Binding a minibinder to a Hymenobacter DUF4251 protein

The surface covered by the binder on this target, a DUF4251 domain-containing protein from Hymenobacter, had two parts. A strand near the target's amino terminus offered an open backbone edge, and a group of strands and loops presented aliphatic and aromatic side chains bordered by charged ones. The starting minibinder, 86 residues long, paired its first strand with that edge and laid its second helix and tail across the rest.

Target sequence: MLQRTCALAGLMTLSIAASGQSTKASRTTPPRPVDAGSTAARSTAAAAAPAAKLPAQFFGTHTYVAYVIFDPNHSSQPTRTRGVGGTLWLGPAGTYEKKLKIPGPYGPYTFNESGRYTVKGNRINFTYAESKGQPVSYGGTFHFDTASLSMGMILNEDEKGGREVFGLVVKGTENVERAFDDNGNVTIK

Starting binder: SKETLRIIIKRENKVLFEAEVELADDGNFKFPPDFYDALKKLVKDDDDDDDDDDDDDDDEEKEEEMLEQLKTLLSYLKLKLRRRRR

Backbone model:
Amino acid sequence: MLQRTCALAGLMTLSIAASGQSTKASRTTPPRPVDAGSTAARSTAAAAAPAAKLPAQFFGTHTYVAYVIFDPNHSSQPTRTRGVGGTLWLGPAGTYEKKLKIPGPYGPYTFNESGRYTVKGNRINFTYAESKGQPVSYGGTFHFDTASLSMGMILNEDEKGGREVFGLVVKGTENVERAFDDNGNVTIK
Amino acid sequence: SKETLRIIIKRENKVLFEAEVELADDGNFKFPPDFYDALKKLVKDDDDDDDDDDDDDDDEEKEEEMLEQLKTLLSYLKLKLRRRRR
Repeated sequence: MLQRTCALAGLMTLSIAASGQSTKASRTTPPRPVDAGSTAARSTAAAAAPAAKLPAQFFGTHTYVAYVIFDPNHSSQPTRTRGVGGTLWLGPAGTYEKKLKIPGPYGPYTFNESGRYTVKGNRINFTYAESKGQPVSYGGTFHFDTASLSMGMILNEDEKGGREVFGLVVKGTENVERAFDDNGNVTIK
Repeated sequence: SKETLRIIIKRENKVLFEAEVELADDGNFKFPPDFYDALKKLVKDDDDDDDDDDDDDDDEEKEEEMLEQLKTLLSYLKLKLRRRRR
């Protein structure tokens, strides 16, 4: 059930619920391992080389500050979210908690999600169980910039350029204004 | 097979707006013909106590912002529905 209820200082709520038969995504064909995010923990160093450690500031709480959705099959103009918020916690043992806030007409919608993540090189993959226990995974590329304490993520990129681009900052550094481009690259304003 | 999203806006348990948006097999949302007009009308009707009549373009900008916010939410939910399941 994809129902979300926004709790605001107002008296209004907006609920969105999925109904009808779902199209089940069949993932019973594992002949595409490159797309499965099976290149799991960064410690596997499958890319090589003595794996570079992630910076210590990568682990911990990040605040969402930018979100852009590209869906070129449906529009040449991306959907740019104004006022995205919430947090992403990345644990050093590979657990995460996502509390994404997307503004709505009667206040923000909060999307909570927790599970495990893996990192290999510049790729990150998230796996969680939805309400009936079915595992769900998604991922993409990321770049953590230690100098600005910022992170760009490009998630769910498809072959036609559809993707989600998130900009995040280490919690406590939100007062430094940043600009994220459509590839998740950051500059300090 | 097809998926739908039912959008319900309530005030104190009273349904003020209800619409069903279909996610077609090609990945497009199919909105009811009057979806955006009905949503804009709801926003104006709900604003009766906050309408100060200062002849401000804020009302048109507010409506556009609310429609963009709903578009963003629907786009996010579409992407979330398409995540890989095992």

Each effect reported here rests on a computed assessment of a predicted structure, and nothing was measured. All mutations were in the binder, and each variant was compared with the parent sequence, the best design up to that point.

Once Arg6Ser and Leu79Phe were in the sequence, predicted affinity was higher. Ser6 kept the backbone hydrogen bond to target Ala17. In the second helix, Leu79 had rested against target Ile69 and Glu164, and phenylalanine also reached Asn156, Gly162 and Arg163. The broader ring plausibly filled this site better, although it was not tested alone. Both mutations were carried forward.

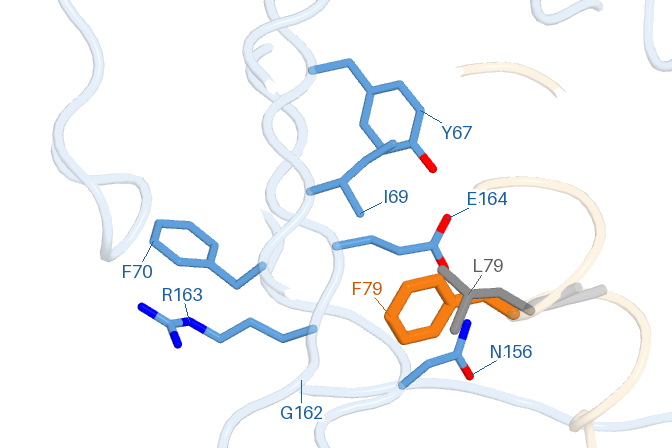
Leu79Phe, with the old side chain in gray, the new one in orange and target residues, including Ile69, Asn156, Arg163 and Glu164, in blue. Only one of the repeated predictions is pictured each time, with dashes for its possible hydrogen bonds; some don't hold up in repeat predictions, and the text doesn't count them.

The variant with Arg11Met and Arg85Gln showed reduced predicted binding. Met11 lay against target Met12, as arginine had. In the tail, Gln85 gave up a salt bridge to target Glu130 and contact with Gln134. The binder shifted, and its Arg84 lost backbone pairing with target Ser137, suggesting that the charge pair had helped secure the tail.

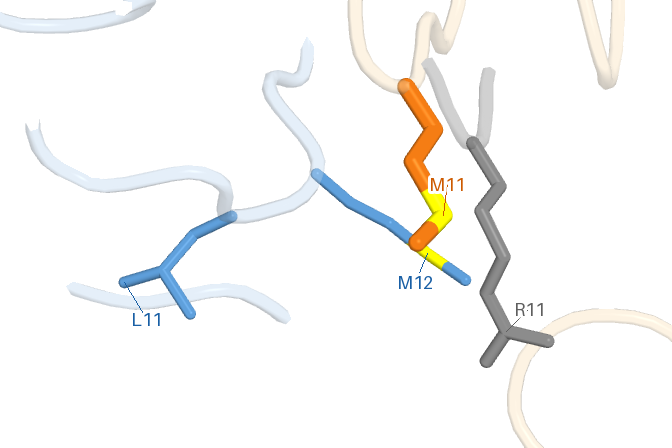
Arg11Met beside target Leu11 and Met12.

Next came Asp52Glu and Leu73His, which together hurt modelled binding. Loop position 52 made no lasting target contact in either form. Leu73, in the second helix, had sat among target Ile16, Ile102, Tyr109 and Phe111. Histidine hydrogen-bonded to the target backbone at Ile102 and Pro103 but left Ile16 and Phe111, and the binder moved. The new polar bonds apparently did not repay the lost hydrophobic packing.

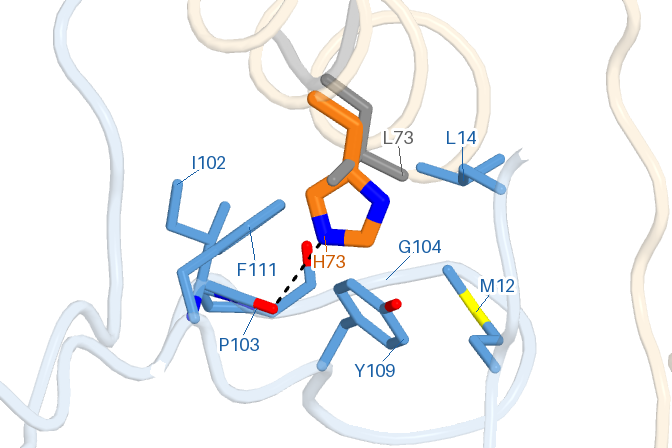
Leu73His among target Ile102, Pro103, Tyr109 and Phe111.

Computationally, the binder carrying Thr4Val and Leu5Ile bound more favorably than the parent sequence. Val4 lost threonine's side-chain hydrogen bond to target Ser19 but kept the backbone pairing, and Ile5 covered target Ile16 and Ala18 as leucine had. Binder Leu77 gained contact with target Ala17 and Ala18. Valine and isoleucine favor extended backbones and may have steadied the first strand. Both were retained.

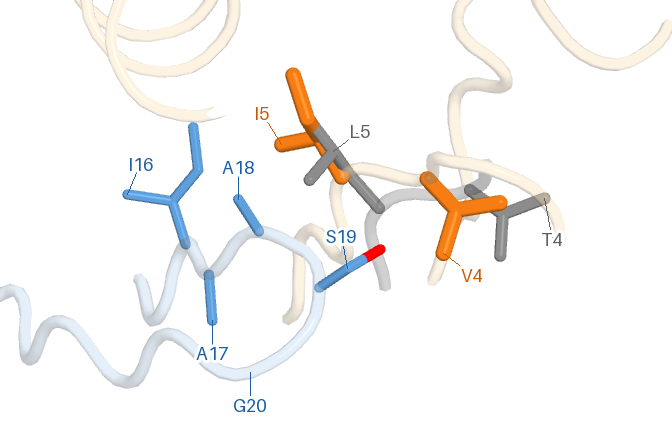
Thr4Val and Leu5Ile alongside target Ile16 through Gly20.

For Ile5Pro with Glu12Ser, the predicted result was a loss relative to the parent sequence. Pro5 only grazed the target strand where isoleucine had packed, and binder Ile7 parted from target Ile16. Ser12, in a loop, surrendered only faint contacts. Proline lacks an amide hydrogen and fits poorly within a strand, making it the likelier cause.

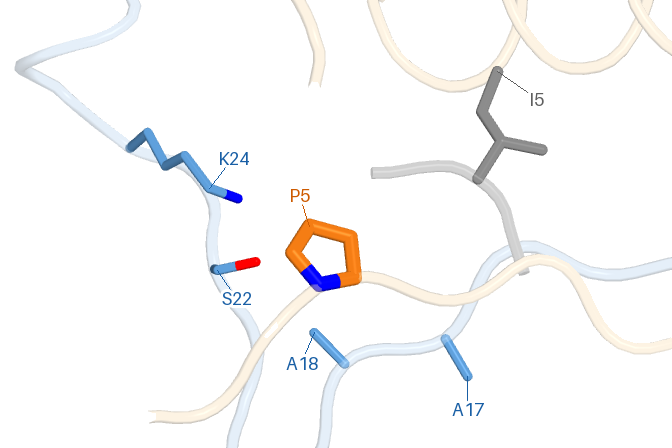
Ile5Pro near target Ala17 and Ala18, with the old binder laid onto the new pose.

Glu12Asn, Gln69Phe and Arg85Met were predicted to render the binder far less potent. Position 12 stayed marginal. Helix residue Gln69 had touched target Gly104 and Pro105, and phenylalanine added Ile102, Pro103 and Tyr109, yet binder Ile5 and Ile7 lost their packing on the target strand. Met85 could not form the salt bridge to target Glu130. Wider contact at one site seemed to be outweighed by losses elsewhere.

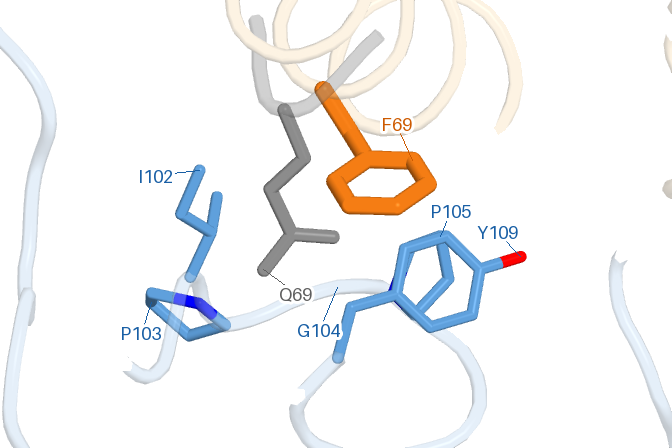
Gln69Phe beside target Ile102 through Pro105 and Tyr109.

With Ser6Leu, Phe29Thr, Leu77Ala and Arg84Asn in place, expected affinity was far lower. Leu77 had reached from the helix to target Ile16, Ala17 and Ala18, whereas the short alanine held none of them. The binder shifted, losing backbone pairing at its positions 4 and 6. Thr29 shed only a glancing contact with target His74, and Asn84 still paired with target Ser137. The damage thus appeared to center on the target's amino-terminal strand.

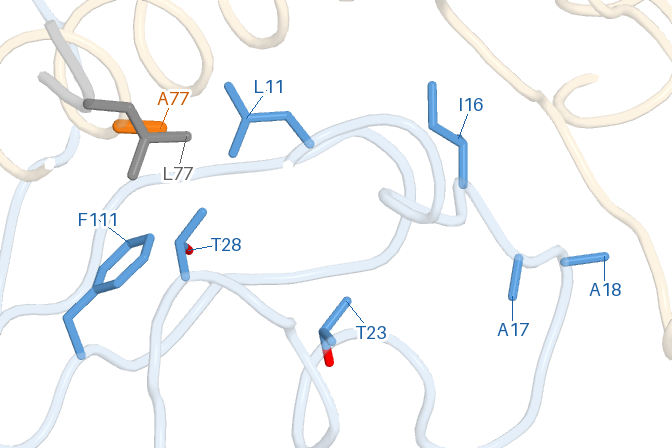
Leu77Ala with target Ile16, Ala17, Ala18 and Phe111.

The variant combining Val4Ile, Gln69Glu, Lys78Arg and Leu81Ile showed greatly reduced binding in the prediction. Ile4 remained paired with target Ser19, and Arg78 preserved the salt bridge to target Asp71. However, Glu69 lost target Pro105, Ile81 lost target Ala18, and binder Ile5 and Ile7 came away from target Ile16. These modest chemical changes may jointly have loosened the packing, but the contacts singled out no one cause.

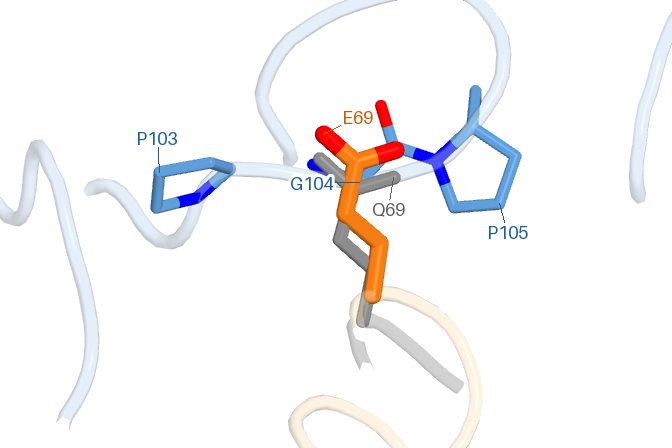
Gln69Glu beside target Pro103, Gly104 and Pro105.

Val43Phe, Asp57Glu, Glu68Phe and Lys71Arg came as a group, and they helped predicted binding. From the first helix, Phe43 reached target Pro105 and Tyr106, where valine had made no stable contact. In the second, Glu68 had merely brushed target Thr79, while phenylalanine covered Thr79, Thr81 and Arg82. Arg71 turned a slight touch on target His74 into packing and a hydrogen bond, and binder Glu65 gained a salt bridge to target Arg82. Position 57 stayed off the interface. Fuller coverage of the target's loops probably explained the gain, and all four mutations were kept.

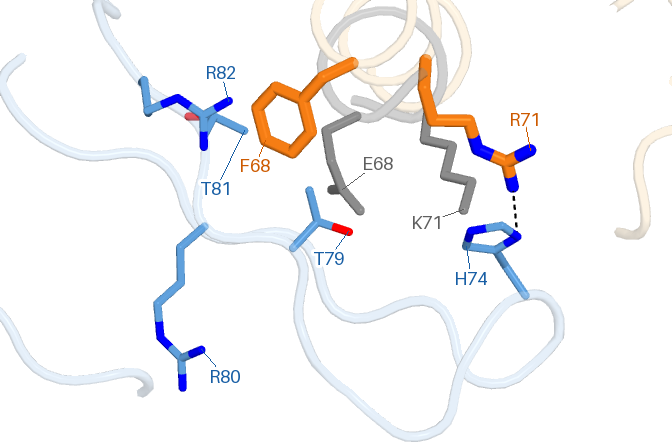
Glu68Phe and Lys71Arg with target His74 and Thr79 through Arg82.

In the computation, the binder carrying Ile5Val, Ile8Met, Phe79Glu and Arg83Lys bound far less favorably than the parent sequence. No reliable arrangement emerged, so only the old contacts offered clues. Glutamate would put a negative charge where Phe79 had lain against target Glu164. Lysine might not reproduce Arg83's combination of a salt bridge to target Glu113 and a hydrogen bond to Tyr128. The two strand mutations could also have contributed.

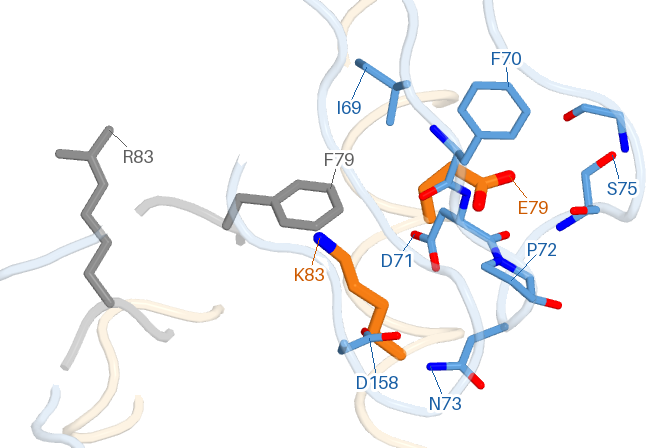
Phe79Glu and Arg83Lys laid onto the earlier design's pose, with target Ile69, Asp71, Asn73 and Asp158.

For Ser6Trp, Ile8Thr, Leu70Lys and Leu77Phe, the outcome was a large predicted loss of binding. This variant could not be placed with confidence either. Positions 6 and 8 had paired with the target strand, Leu70 had lain near target Leu14 and Ile16, and Leu77 against Ile16 and Ala18. A charge and added bulk may have been poorly suited to this nonpolar seam.

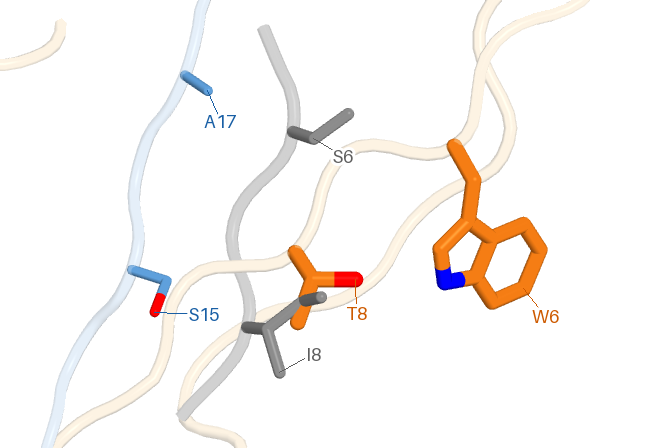
Ser6Trp and Ile8Thr laid onto the earlier design's pose, beside target Ser15 and Ala17.

Ile9Val, Lys62Ile and Thr72Val were expected to make the binder more potent. Val9 kept target Leu14 but let go of Tyr106, and position 62 remained out of contact. In the helix, Val72 added target Tyr67 to the existing contact with Thr81, so replacing a hydroxyl with a methyl group may have suited that aromatic neighbor. Binder Ile7 and Leu70 also gained target Leu14, and binder Arg71 formed a salt bridge to target Asp71. All three mutations joined the parent sequence.

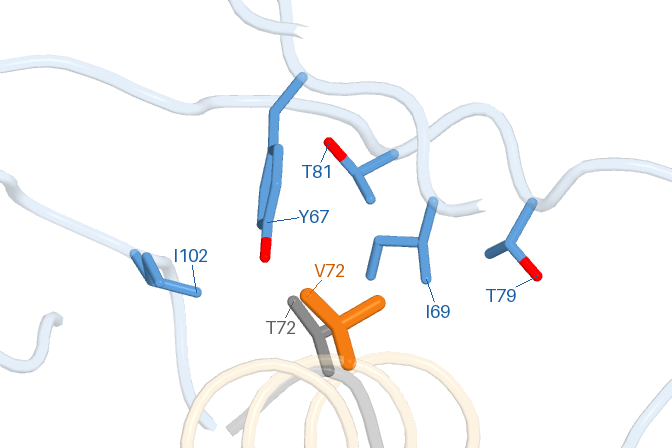
Thr72Val among target Tyr67, Ile69, Thr81 and Ile102.

Once Ser6Glu, Ser75Pro and Arg84Tyr were introduced, computed affinity fell steeply, and the binder's placement became uncertain. Positions 6 and 84 had bonded through their backbones to target Ala17 and Ser137, while Ser75 had rested on target Ile69. Proline could have distorted the second helix, though its effect was not isolated.

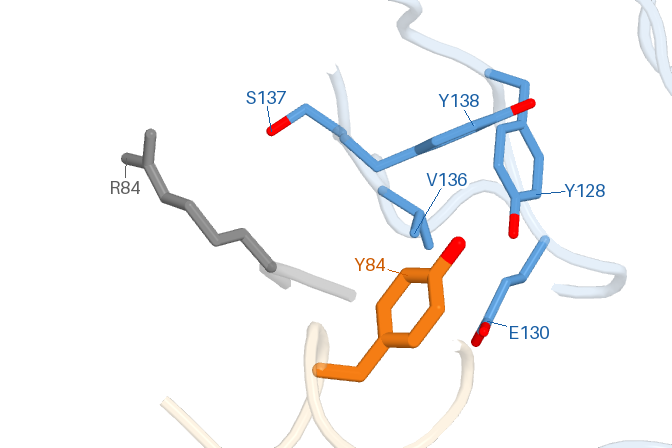
Arg84Tyr laid onto the earlier design's pose, near target Glu130, Val136, Ser137 and Tyr138.

The variant with Ile8Thr and Lys78Met showed much weaker modelled binding. Thr8 kept the backbone bond to target Ser15, but neutral Met78 forfeited the salt bridge to target Asp71. Binder Ile5, Glu12 and Leu16 also lost contacts along the target's amino-terminal segment. The missing charge, a less settled strand or both could have been responsible.

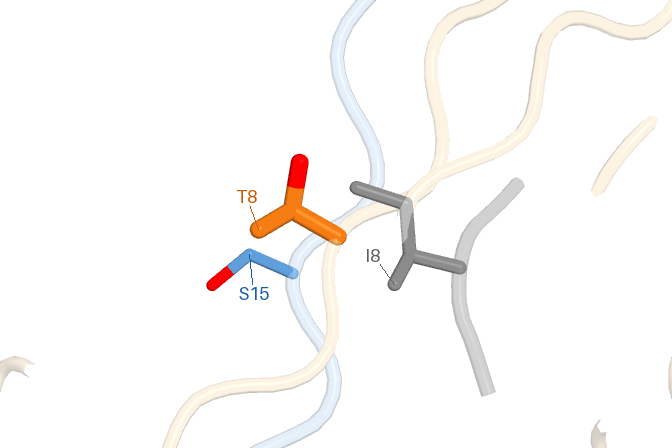
Ile8Thr opposite target Ser15.

Taken together, Glu3Asp, Arg11Asp, Met66Gly and Leu73Ser badly hurt predicted binding. Position 3 had little contact to lose, but Asp11 left target Gly10 and Met12. Met66 had covered target Pro105 and Tyr106, and Leu73 had nestled among target Ile102, Tyr109 and Phe111. Their small replacements scarcely reached these patches, and the binder shifted, presumably for want of hydrophobic support.

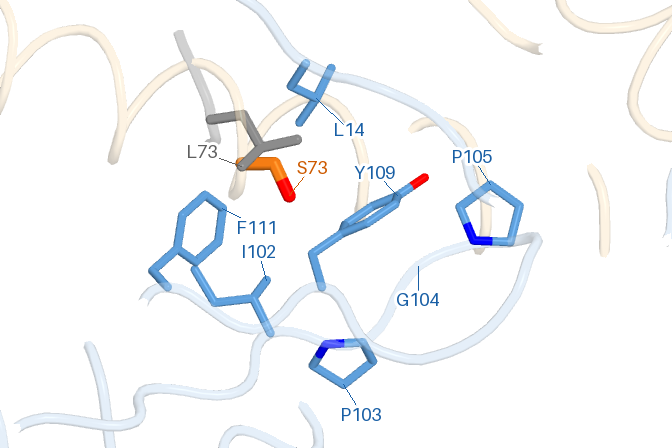
Leu73Ser with target Ile102, Pro103, Tyr109 and Phe111.

The binder carrying Met66Leu and Leu73Asn was computed to bind far less favorably than the parent sequence. Leu66 held target Pro105 but not Tyr106. Asn73 hydrogen-bonded to the backbone of target Pro103 and lost Phe111, much as histidine had. This again suggested that position 73 needed a nonpolar side chain, although every substitution there had come with other mutations.

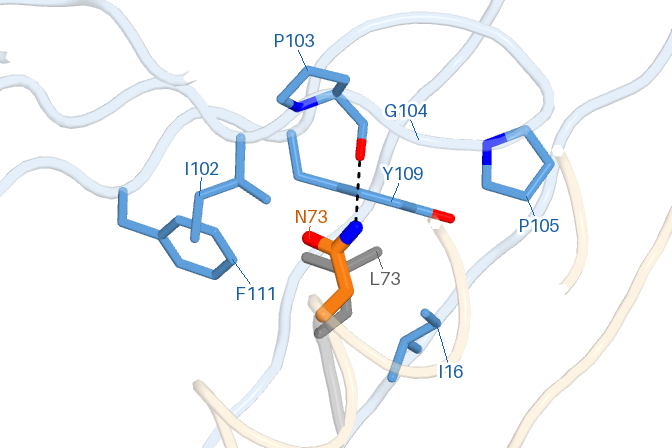
Leu73Asn with target Ile16, Ile102, Pro103, Tyr109 and Phe111.

The best design overall was the one completed by Ile9Val, Lys62Ile and Thr72Val. It also carried Thr4Val, Leu5Ile, Arg6Ser, Val43Phe, Asp57Glu, Glu68Phe, Lys71Arg and Leu79Phe. It was predicted to bind far better than the starting binder, through a confidently modelled interface.

Final binder: SKEVISIIVKRENKVLFEAEVELADDGNFKFPPDFYDALKKLFKDDDDDDDDDDDDEDDEEIEEEMLFQLRVLLSYLKFKLRRRRR

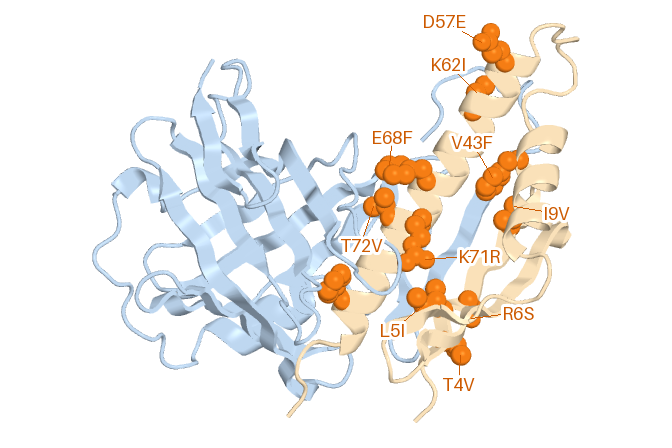
The final complex, with the target in pale blue, the binder in pale orange and side chains that differ from the start as orange spheres.

The predictions favored a binder whose residues 4 to 12 paired by backbone with target Leu11 to Ser19, with branched nonpolar side chains at binder positions 5, 7 and 9 facing target Leu14, Ile16 and Ala18. Along the second helix they favored Met66, Val72, Leu73 and Leu77 on the hydrophobic surface, beside the unvaried Tyr76. Phenylalanines at binder positions 43, 68 and 79 broadened the coverage. The favored positive charges each had an acidic partner: binder Arg71 and Lys78 with target Asp71, Arg83 with target Glu113, and Arg85 with target Glu130.

The predictions went against variants with proline in the pairing strand or second helix, polar residues at position 73, alanine or phenylalanine at 77, an acid at 79, or no charge at 78 or 85. Because the mutations came in groups, these preferences remained inferences. Across the variants, new contacts did not rescue a design that had lost its packing against target Ile16.